Student: The target is a Gcp-like domain-containing protein from Elusimicrobiota, possibly just one domain of it, and the site is a mostly helical surface. The design is a 90-residue minibinder.

Target sequence: MKILAVETSGRTFSAALNEDGRHAASFYYDCGRIHSEMIIPSVEKLLRDTGNVFQNIDKFAVSTGPGSFTGIRIGMTAIKTFAQILNKPVAAVDTLSILEKSFVEIKGIKTVPAIDALRCEVYVKDGKKIVIKNIASFIKDLKKYKNKVLVIGDAAISYKEKLSEGLGRYSVSLPYIMHMPKAQILAAMAYHSAKSMNYTKIKPLYIRRSWAEETGRK

Starting binder: MKKFEFFKILLEDLKEVLEFLMRVGGPNVKFDLSDFEDDYEAGEDDKEIAKKFFKKVKKHGGEISLKELVELVEEFLEKIEEEEEEEEEE

The predicted pose of the binder on its target:
């Protein structure tokens, strides 16, 4: 089973090929400006370097967000287009789940995925739902664990000072790159556990409704 | 932010994807983009031009070739560029 994943929901771009559960190849770019120009060159190189052609792909995987409004749509459009042309299923996974799956459980540390929603807000999980919380309310909730807390995702970068001040010695930090969702994790989730569906059923998570809300303009 | 900026970005992305698909599958392969309309809307300005674009896509009923779809994308990118130039001159 050959799975092609594209992850474009955050500040970075990644793409990965998984072959029968093995991480065959991946790309990661922190270039910040042209996600669309990275997708096709990365896909072509992944195929070439692994000895594959596009027609060999059995399943696609894509992140649905939350995150960058434009980035999510770019990646999703590409993956849905690929899936239609080959008539192959897609695994659609939210960004918080990808971040959460990136980490094994660490004894004595509560790992919490969170994505910057701008304006002192974060996307977080509430059970199976994804909601927006003010950073102060989020910190108040984290204090209820009474344990060391590792916030994973770009919320930990954007609100580093607020988190450090609010949690004090209970705050655990990671290097910058560890906060970025990865297509290789998404591809592994698509192989092992993520439900496959027809591309027509895949929608971005519309927690913020418009480009204006993402850019802070009306 | 320029009028239609989001829609323009998505059309440029779509063009790259379609050109790739033409290289691997050929220009006459059929593609149905009609169910993607919601993915191309960001605001009121984008919604209007996206509706016009998808109205043309839907006329083909899923029978548009990759080549024809690239041509339609190029047509709309040109319209956006022309409209942006007119607004800057005002």
């Amino acid at each position: 089973m050959k799975i092609l994943a594209v992850e474009t929901s955050g500040r970075t771009f990644s793409a990965a090929l998984n072959e029968d559960g093995r991480h065959a190849a991946s790309f990661y770019y922190d270039c910040g400006r042209i996600h669309s120009e990275m997708i096709i060159p990365s896909v072509e190189k992944l195929l070439r370097d692994t000895g594959n052609v596009f027609q060999n792909i059995d399943k696609f995987a894509v992140s649905t967000g939350p995150g960058s409004f434009t980035g999510i749509r770019i990646g999703m459009t590409a993956i849905k287009t690929f899936a239609q042309i080959l008539n192959k299923p897609v695994a659609a996974v939210d960004t918080l789940s990808i971040l959460e799956k990136s980490f094994v459980e660490i004894k004595g540390i509560k790992t919490v995925p969170a994505i910057d929603a701008l304006r002192c807000e974060v996307y977080v999980k509430d059970g199976k739902k994804i909601v927006i919380k003010n950073i102060a309310s989020f910190i108040k909730d984290l204090k209820k664990y009474k344990n060391k807390v590792l916030v994973i995702g770009d919320a930990a970068i954007s609100y580093k000072e607020k988190l450090s001040e609010g949690l004090g010695r209970y705050s655990v930090s990671l290097p910058y790159i560890m906060h970025m969702p990865k297509a290789q994790i998404l591809a592994a989730m698509a192989y092992h556990s993520a439900k496959s569906m027809n591309y027509t059923k895949i929608k971005p998570l519309y927690i913020r409704r418009s480009w204006a809300e993402e850019t802070g303009r009306k | 932010m320029k009028k239609f900026e989001f829609f323009k970005i998505l059309l440029e992305d779509l063009k790259e994807v379609l050109e790739f698909l033409m290289r691997v599958g050929g220009p006459n392969v059929k593609f149905d983009l009609s169910d993607f309309e919601d993915d191309y809307e960001a605001g009121e300005d984008d919604k209007e031009i996206a509706k016009k674009f998808f109205k043309k896509v839907k006329k083909h009923g899923g029978e548009i070739s990759l080549k024809e779809l690239v041509e339609l994308v190029e047509e709309f990118l040109e319209k956006i560029e022309e409209e942006e130039e007119e607004e800057e001159e005002e």

How do the two meet?

Tutor: The binder's first helix lies along a largely nonpolar stretch that includes target I40, F54, I74 and F82. The following loop and second helix reach target Q84, K80 and F69. Every structure here, and every gain, loss or lack of change, is estimated by computation rather than measured. Each variant is compared with the parent sequence, meaning the best design so far.

Student: Binder F20 rests against target I40, E44, F54 and F82, R23 forms a salt bridge with target E44, and F36 touches target K80 and Y199. What happens with F20N, R23E and F36Y?

Tutor: Predicted affinity falls sharply, and the binder cannot be placed reliably. Losing a ring from a nonpolar patch and putting an acid beside target E44 are both plausible causes, but the three mutations cannot be separated.

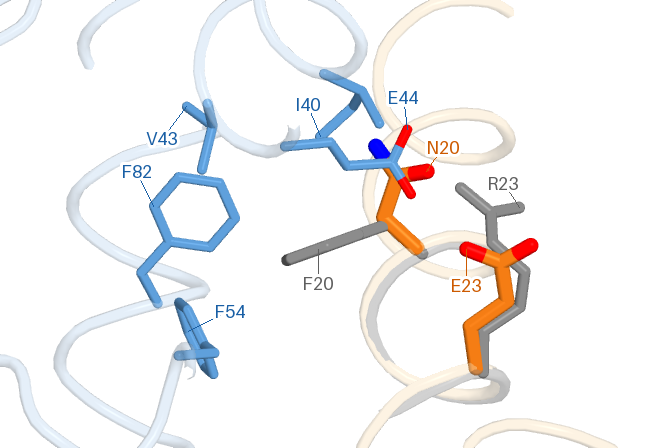
F20N and R23E are overlaid on the earlier pose near target I40, E44, F54 and F82, with old side chains gray, new ones orange and target residues blue. Throughout, dashed lines are the polar contacts of just the one model drawn; only those that persist from model to model count as bonds in the text.

Student: What about L10K with R23N? In the first helix, L10 leans on target R73, while R23 pairs with target E44.

Tutor: This variant ranks far worse, with no trustworthy binding geometry. Lysine may be repelled by target R73, and asparagine cannot keep the salt bridge.

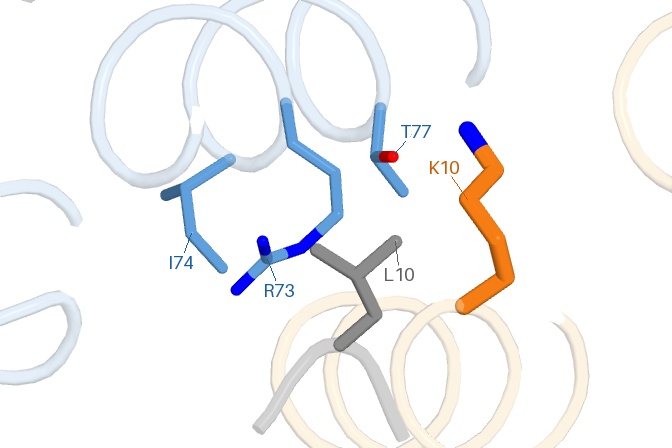
Binder L10K is shown with target R73, I74 and T77.

Student: In that helix, E5 contacts target W211, D13 meets target S36 and I74, and F20 covers the patch around target F54. How do E5I, D13E and F20W fare?

Tutor: Together they are predicted to be strongly deleterious. The placement is too uncertain to read contacts from, though the larger side chains at 13 and 20 might fit poorly.

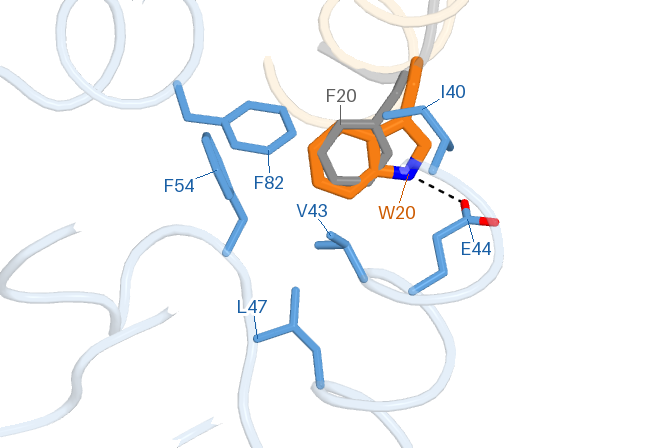
Binder F20W appears among target I40, V43, E44, L47, F54 and F82.

Student: Binder F6 nestles against target F69, T70, R73 and W211. Suppose F6N comes with R23Y, which replaces the partner of target E44?

Tutor: The pair is predicted to bind much worse, and no dependable complex emerges. Giving up both an aromatic contact and a charge pair could loosen the helix at each end.

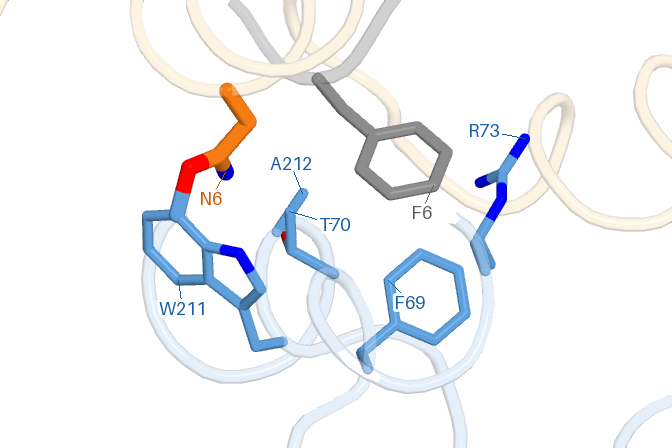
Binder F6N is drawn beside target F69, T70, R73 and W211.

Student: And F20Y, F36M and E41D? F20 sits by target F54 and F82, F36 by target K80 and Y199, and E41, in the second helix, only grazes target F69 and R73.

Tutor: There is a large drop in predicted affinity, and the binder's position is unresolved. The nonpolar patch may dislike tyrosine's hydroxyl, although either accompanying mutation could contribute.

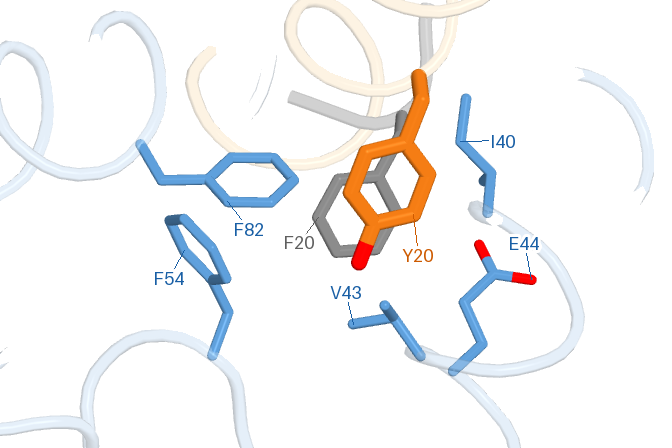
Binder F20Y is shown with target I40, E44, F54 and F82.

Student: Binder F6 lies by target F69 and R73, loop residue F31 contacts target T81, Q84 and I85, and D39 pairs with target K80. What do F6R, F31R and D39A do?

Tutor: The variant ranks worse, and the binder shifts. R6 finds no lasting contact, R31 hydrogen-bonds to target T81 but sits near the positive K80, and A39 touches target F69 and Y206. Binder M1, V17 and F36 also lose contacts. Exchanging rings for positive charges near basic target residues probably hurts.

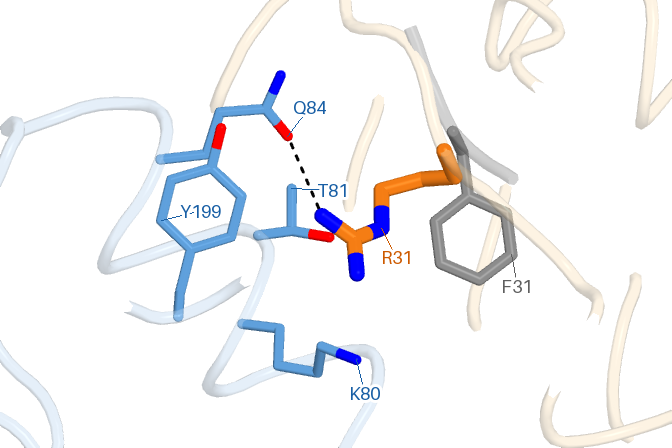
Binder F31R is shown near target K80, T81 and Q84, with the old binder overlaid on the new pose.

Student: What about D13N alone, where the aspartate lies against target S36 and I74?

Tutor: Predicted affinity rises greatly, and this becomes the parent sequence. N13 keeps both contacts and adds a hydrogen bond to the backbone of target I74, while binder M1 and F6 lose touch with target W211. Asparagine is about the size of aspartate, but it is uncharged and can donate a hydrogen bond, which likely makes it easier to bury here.

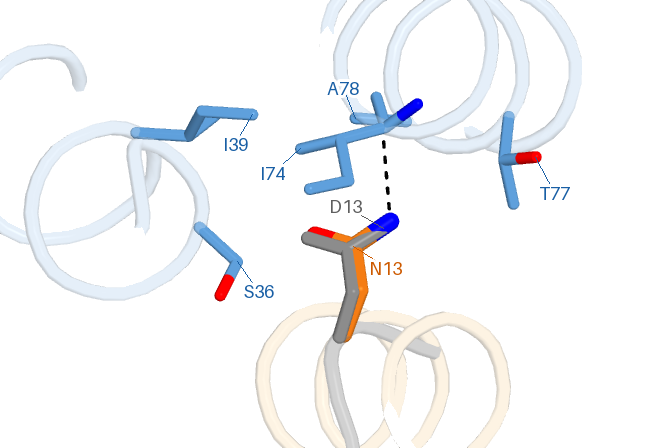
Binder D13N appears with target S36, I39, I74, T77 and A78.

Student: In this parent sequence, D32 makes a backbone hydrogen bond to target Q84. D39 makes one to target R73, besides its salt bridge to K80. How do D32S and D39L compare?

Tutor: They are predicted to be beneficial, and both are carried forward. S32 keeps the backbone bond, and L39 settles against target R73, M76, K80 and P204. Binder D35 now pairs with target K80; binder F6 and L14 gain contacts, while F36 and Y40 lose some. Leucine may suit the methionine, proline and long basic side chains around it, but its effect is not isolated from D32S.

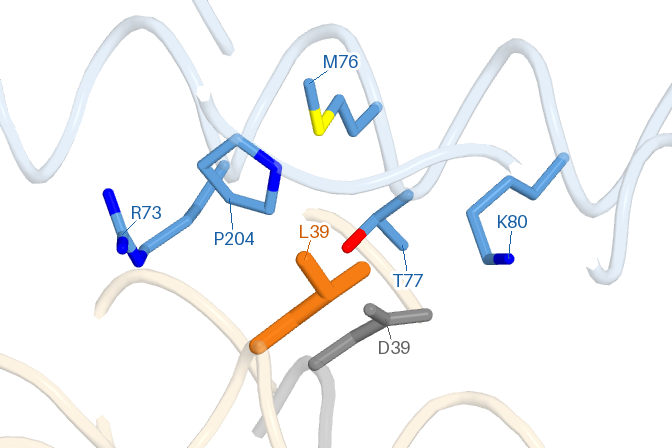
Binder D39L is drawn among target R73, M76, K80 and P204.

Student: Binder K2 only brushes target R217, whereas F20 contacts target I40, E44, F54 and F82. What follows from K2H with F20N?

Tutor: That variant ranks far worse. N20 reaches only target I40 and P41. Binder L21 loses target F54, V24 loses its backbone bond to target Q55, and A42 leaves target F69. Since K2 is peripheral, the missing ring is the likelier cause.

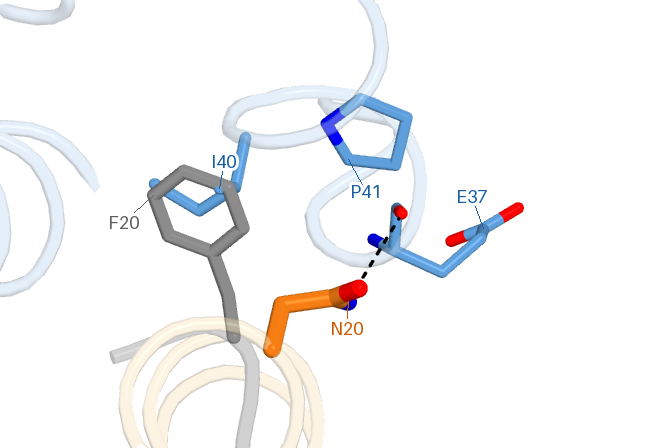
Binder F20N is shown by target E37, I40 and P41, with the old binder superimposed on the new pose.

Student: How about F31I, G43N and K59E? F31 touches target T81, Q84 and I85, loop residue G43 skims target W211, and K59, in the third helix, has no stable target contact.

Tutor: The combination is predicted to bind better, so all three join the parent sequence. I31 retains target T81 and Q84, N43 grazes target F69, and E59 stays off the interface. Binder F36 regains target T81 and L39 makes a backbone bond to target R73, while F6 and A42 lose target W211. A smaller nonpolar residue at 31 might let the loop settle, but the contacts give no clear explanation.

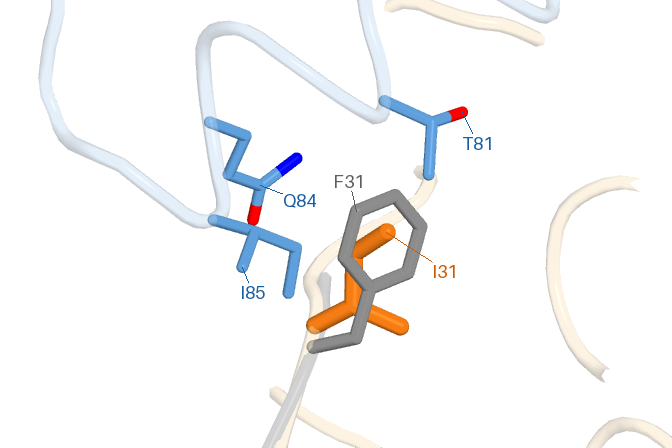
Binder F31I appears beside target T81, Q84 and I85.

Student: Binder F6 now touches target F69, T70 and R73. Loop residue D35 pairs with target K80 and contacts Y199 and T200. What of F6Y with D35E?

Tutor: They are predicted to be neutral and are not kept. Y6 has the same partners, suggesting that either ring serves. E35 keeps target T200 and has a backbone bond to K80 in place of the salt bridge. Binder I31 loses target Q84, and L39 its backbone bond to target R73.

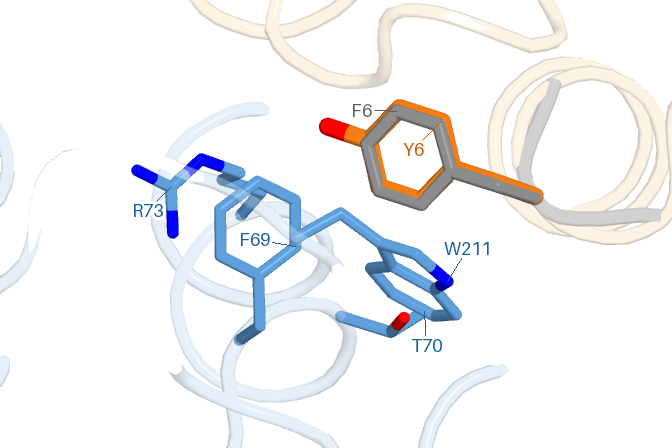
Binder F6Y is shown with target F69, T70, R73 and W211.

Student: And D35S alone, replacing the acid that pairs with target K80?

Tutor: Predicted affinity hardly moves, so D35 stays. S35 hydrogen-bonds to target K80 through both backbone and side chain and still touches T200. Those bonds may compensate for the salt bridge.

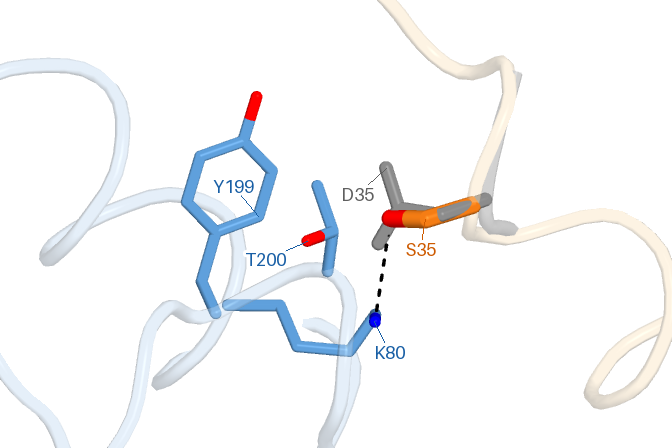
Binder D35S is drawn with target K80, Y199 and T200.

Student: In the first helix, I9 lies against target T70 and I74. What does I9L do?

Tutor: It ranks about the same and is not adopted. L9 keeps target T70 and exchanges I74 for I34, while binder L39 loses its backbone bond to target R73. One nonpolar contact seems to substitute for another.

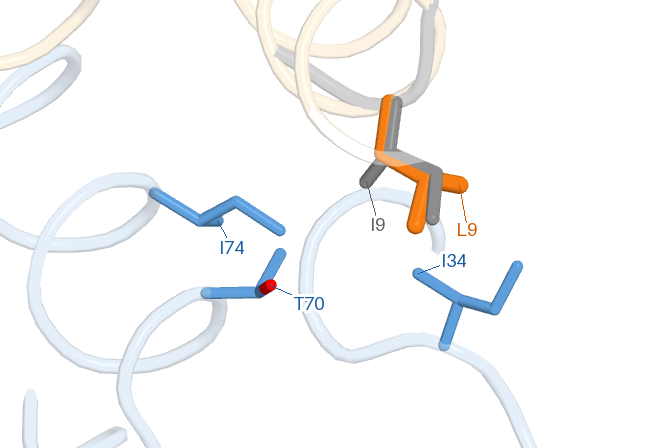
Binder I9L appears near target I34, T70 and I74.

Student: Suppose S32N accompanies D35S. S32 has the backbone bond to target Q84, and D35 the salt bridge to target K80.

Tutor: The predicted effect is neutral, leaving the parent sequence unchanged. S35 again hydrogen-bonds to target K80, and N32 preserves the bond to target Q84. A backbone interaction probably depends little on which small polar side chain is attached.

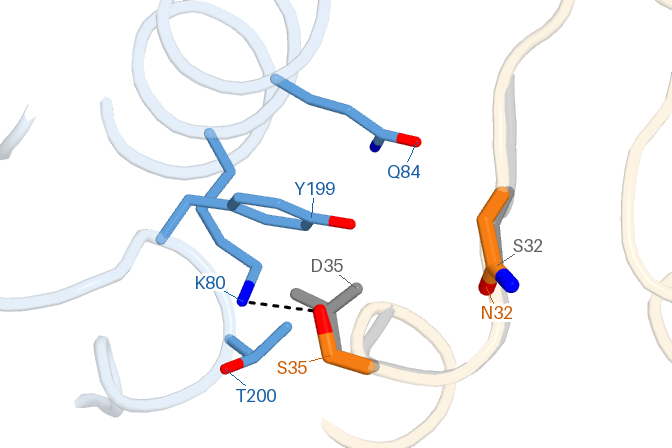
Binder D35S and S32N are shown with target K80, Q84, Y199 and T200.

Student: Binder E16 lightly touches target I40, Y40 hydrogen-bonds to target T77, and the binder's own E44, in the third helix, has no regular target partner. What about E16R, Y40F and E44P?

Tutor: The variant ranks roughly level, and none is retained. R16 gains a salt bridge to target E37, F40 touches target T77 without the hydrogen bond, and P44 remains uninvolved. Binder A42 gains contact with target R73 as L39 loses its backbone bond there. Gains and losses may cancel, or each may be small.

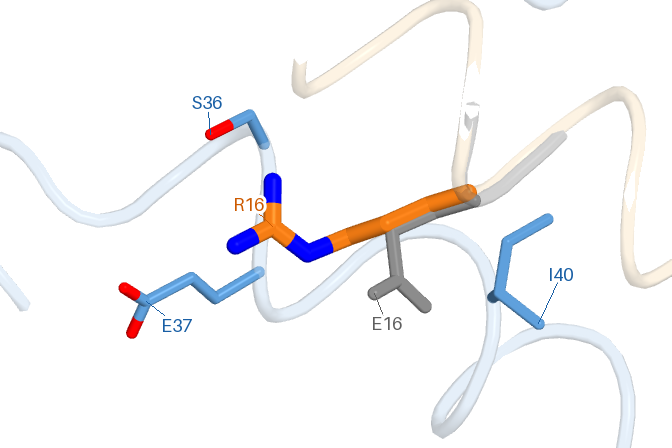
Binder E16R is drawn beside target S36, E37 and I40.

Student: Binder N13 contacts target S36 and bonds to the I74 backbone, L21 meets target F54, T81, F82 and I85, and A42 touches target F69. How do N13D, L21I and A42S fare?

Tutor: They are predicted to be deleterious. D13 keeps its neighbours but loses the hydrogen bond, I21 and binder F36 both lose target T81, and S42 still touches target F69. This agrees with the earlier preference for asparagine at 13, though the other mutations may also matter.

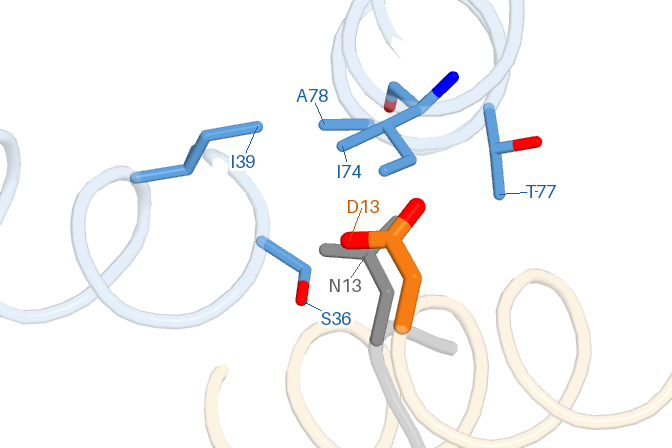
Binder N13D appears with target S36, I39, I74, T77 and A78.

Student: Which design ranks best overall?

Tutor: The one carrying D13N, F31I, D32S, D39L, G43N and K59E. It is predicted to bind far better than the start, with a confidently modelled interface.

Its sequence: MKKFEFFKILLENLKEVLEFLMRVGGPNVKISLSDFEDLYEANEDDKEIAKKFFKKVKEHGGEISLKELVELVEEFLEKIEEEEEEEEEE

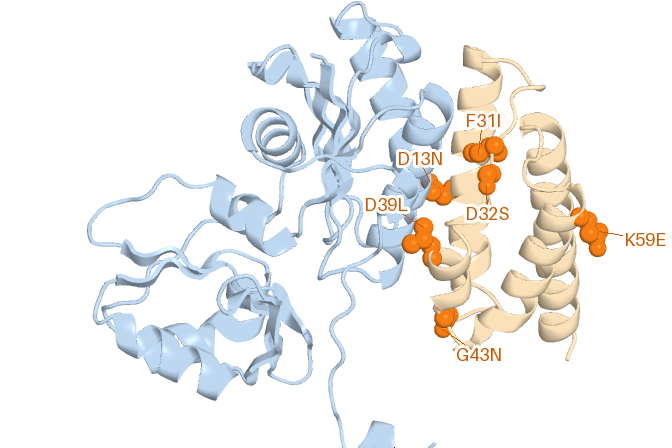
The whole final complex shows the target in pale blue and the binder in pale orange, with side chains that differ from the start as orange spheres.

Student: So what does this target want from a binder?

Tutor: The predictions favor a helix with a nonpolar face: an aromatic ring at 6 beside target F69, aliphatic residues at 9 and 10 near target T70 and R73, and V17, F20, L21 and V24 over the patch around target F54 and F82. Within that face, the clearest preference is for neutral N13, bonded to the target I74 backbone. Binder R23 adds a salt bridge to target E44.

Beyond the helix, they favor nonpolar I31 near target T81 and L39 near target M76, though each arrives with other mutations. Binder F36 and Y40 also meet the target, around T77, and positions 32 and 35 tolerate several polar side chains.

The predictions argue against aspartate at 13. On the less direct evidence of combined mutations, they also discourage replacing F20 or R23, removing the ring at 6, and placing positive charges at 6, 10 or 31, near target R73 and K80.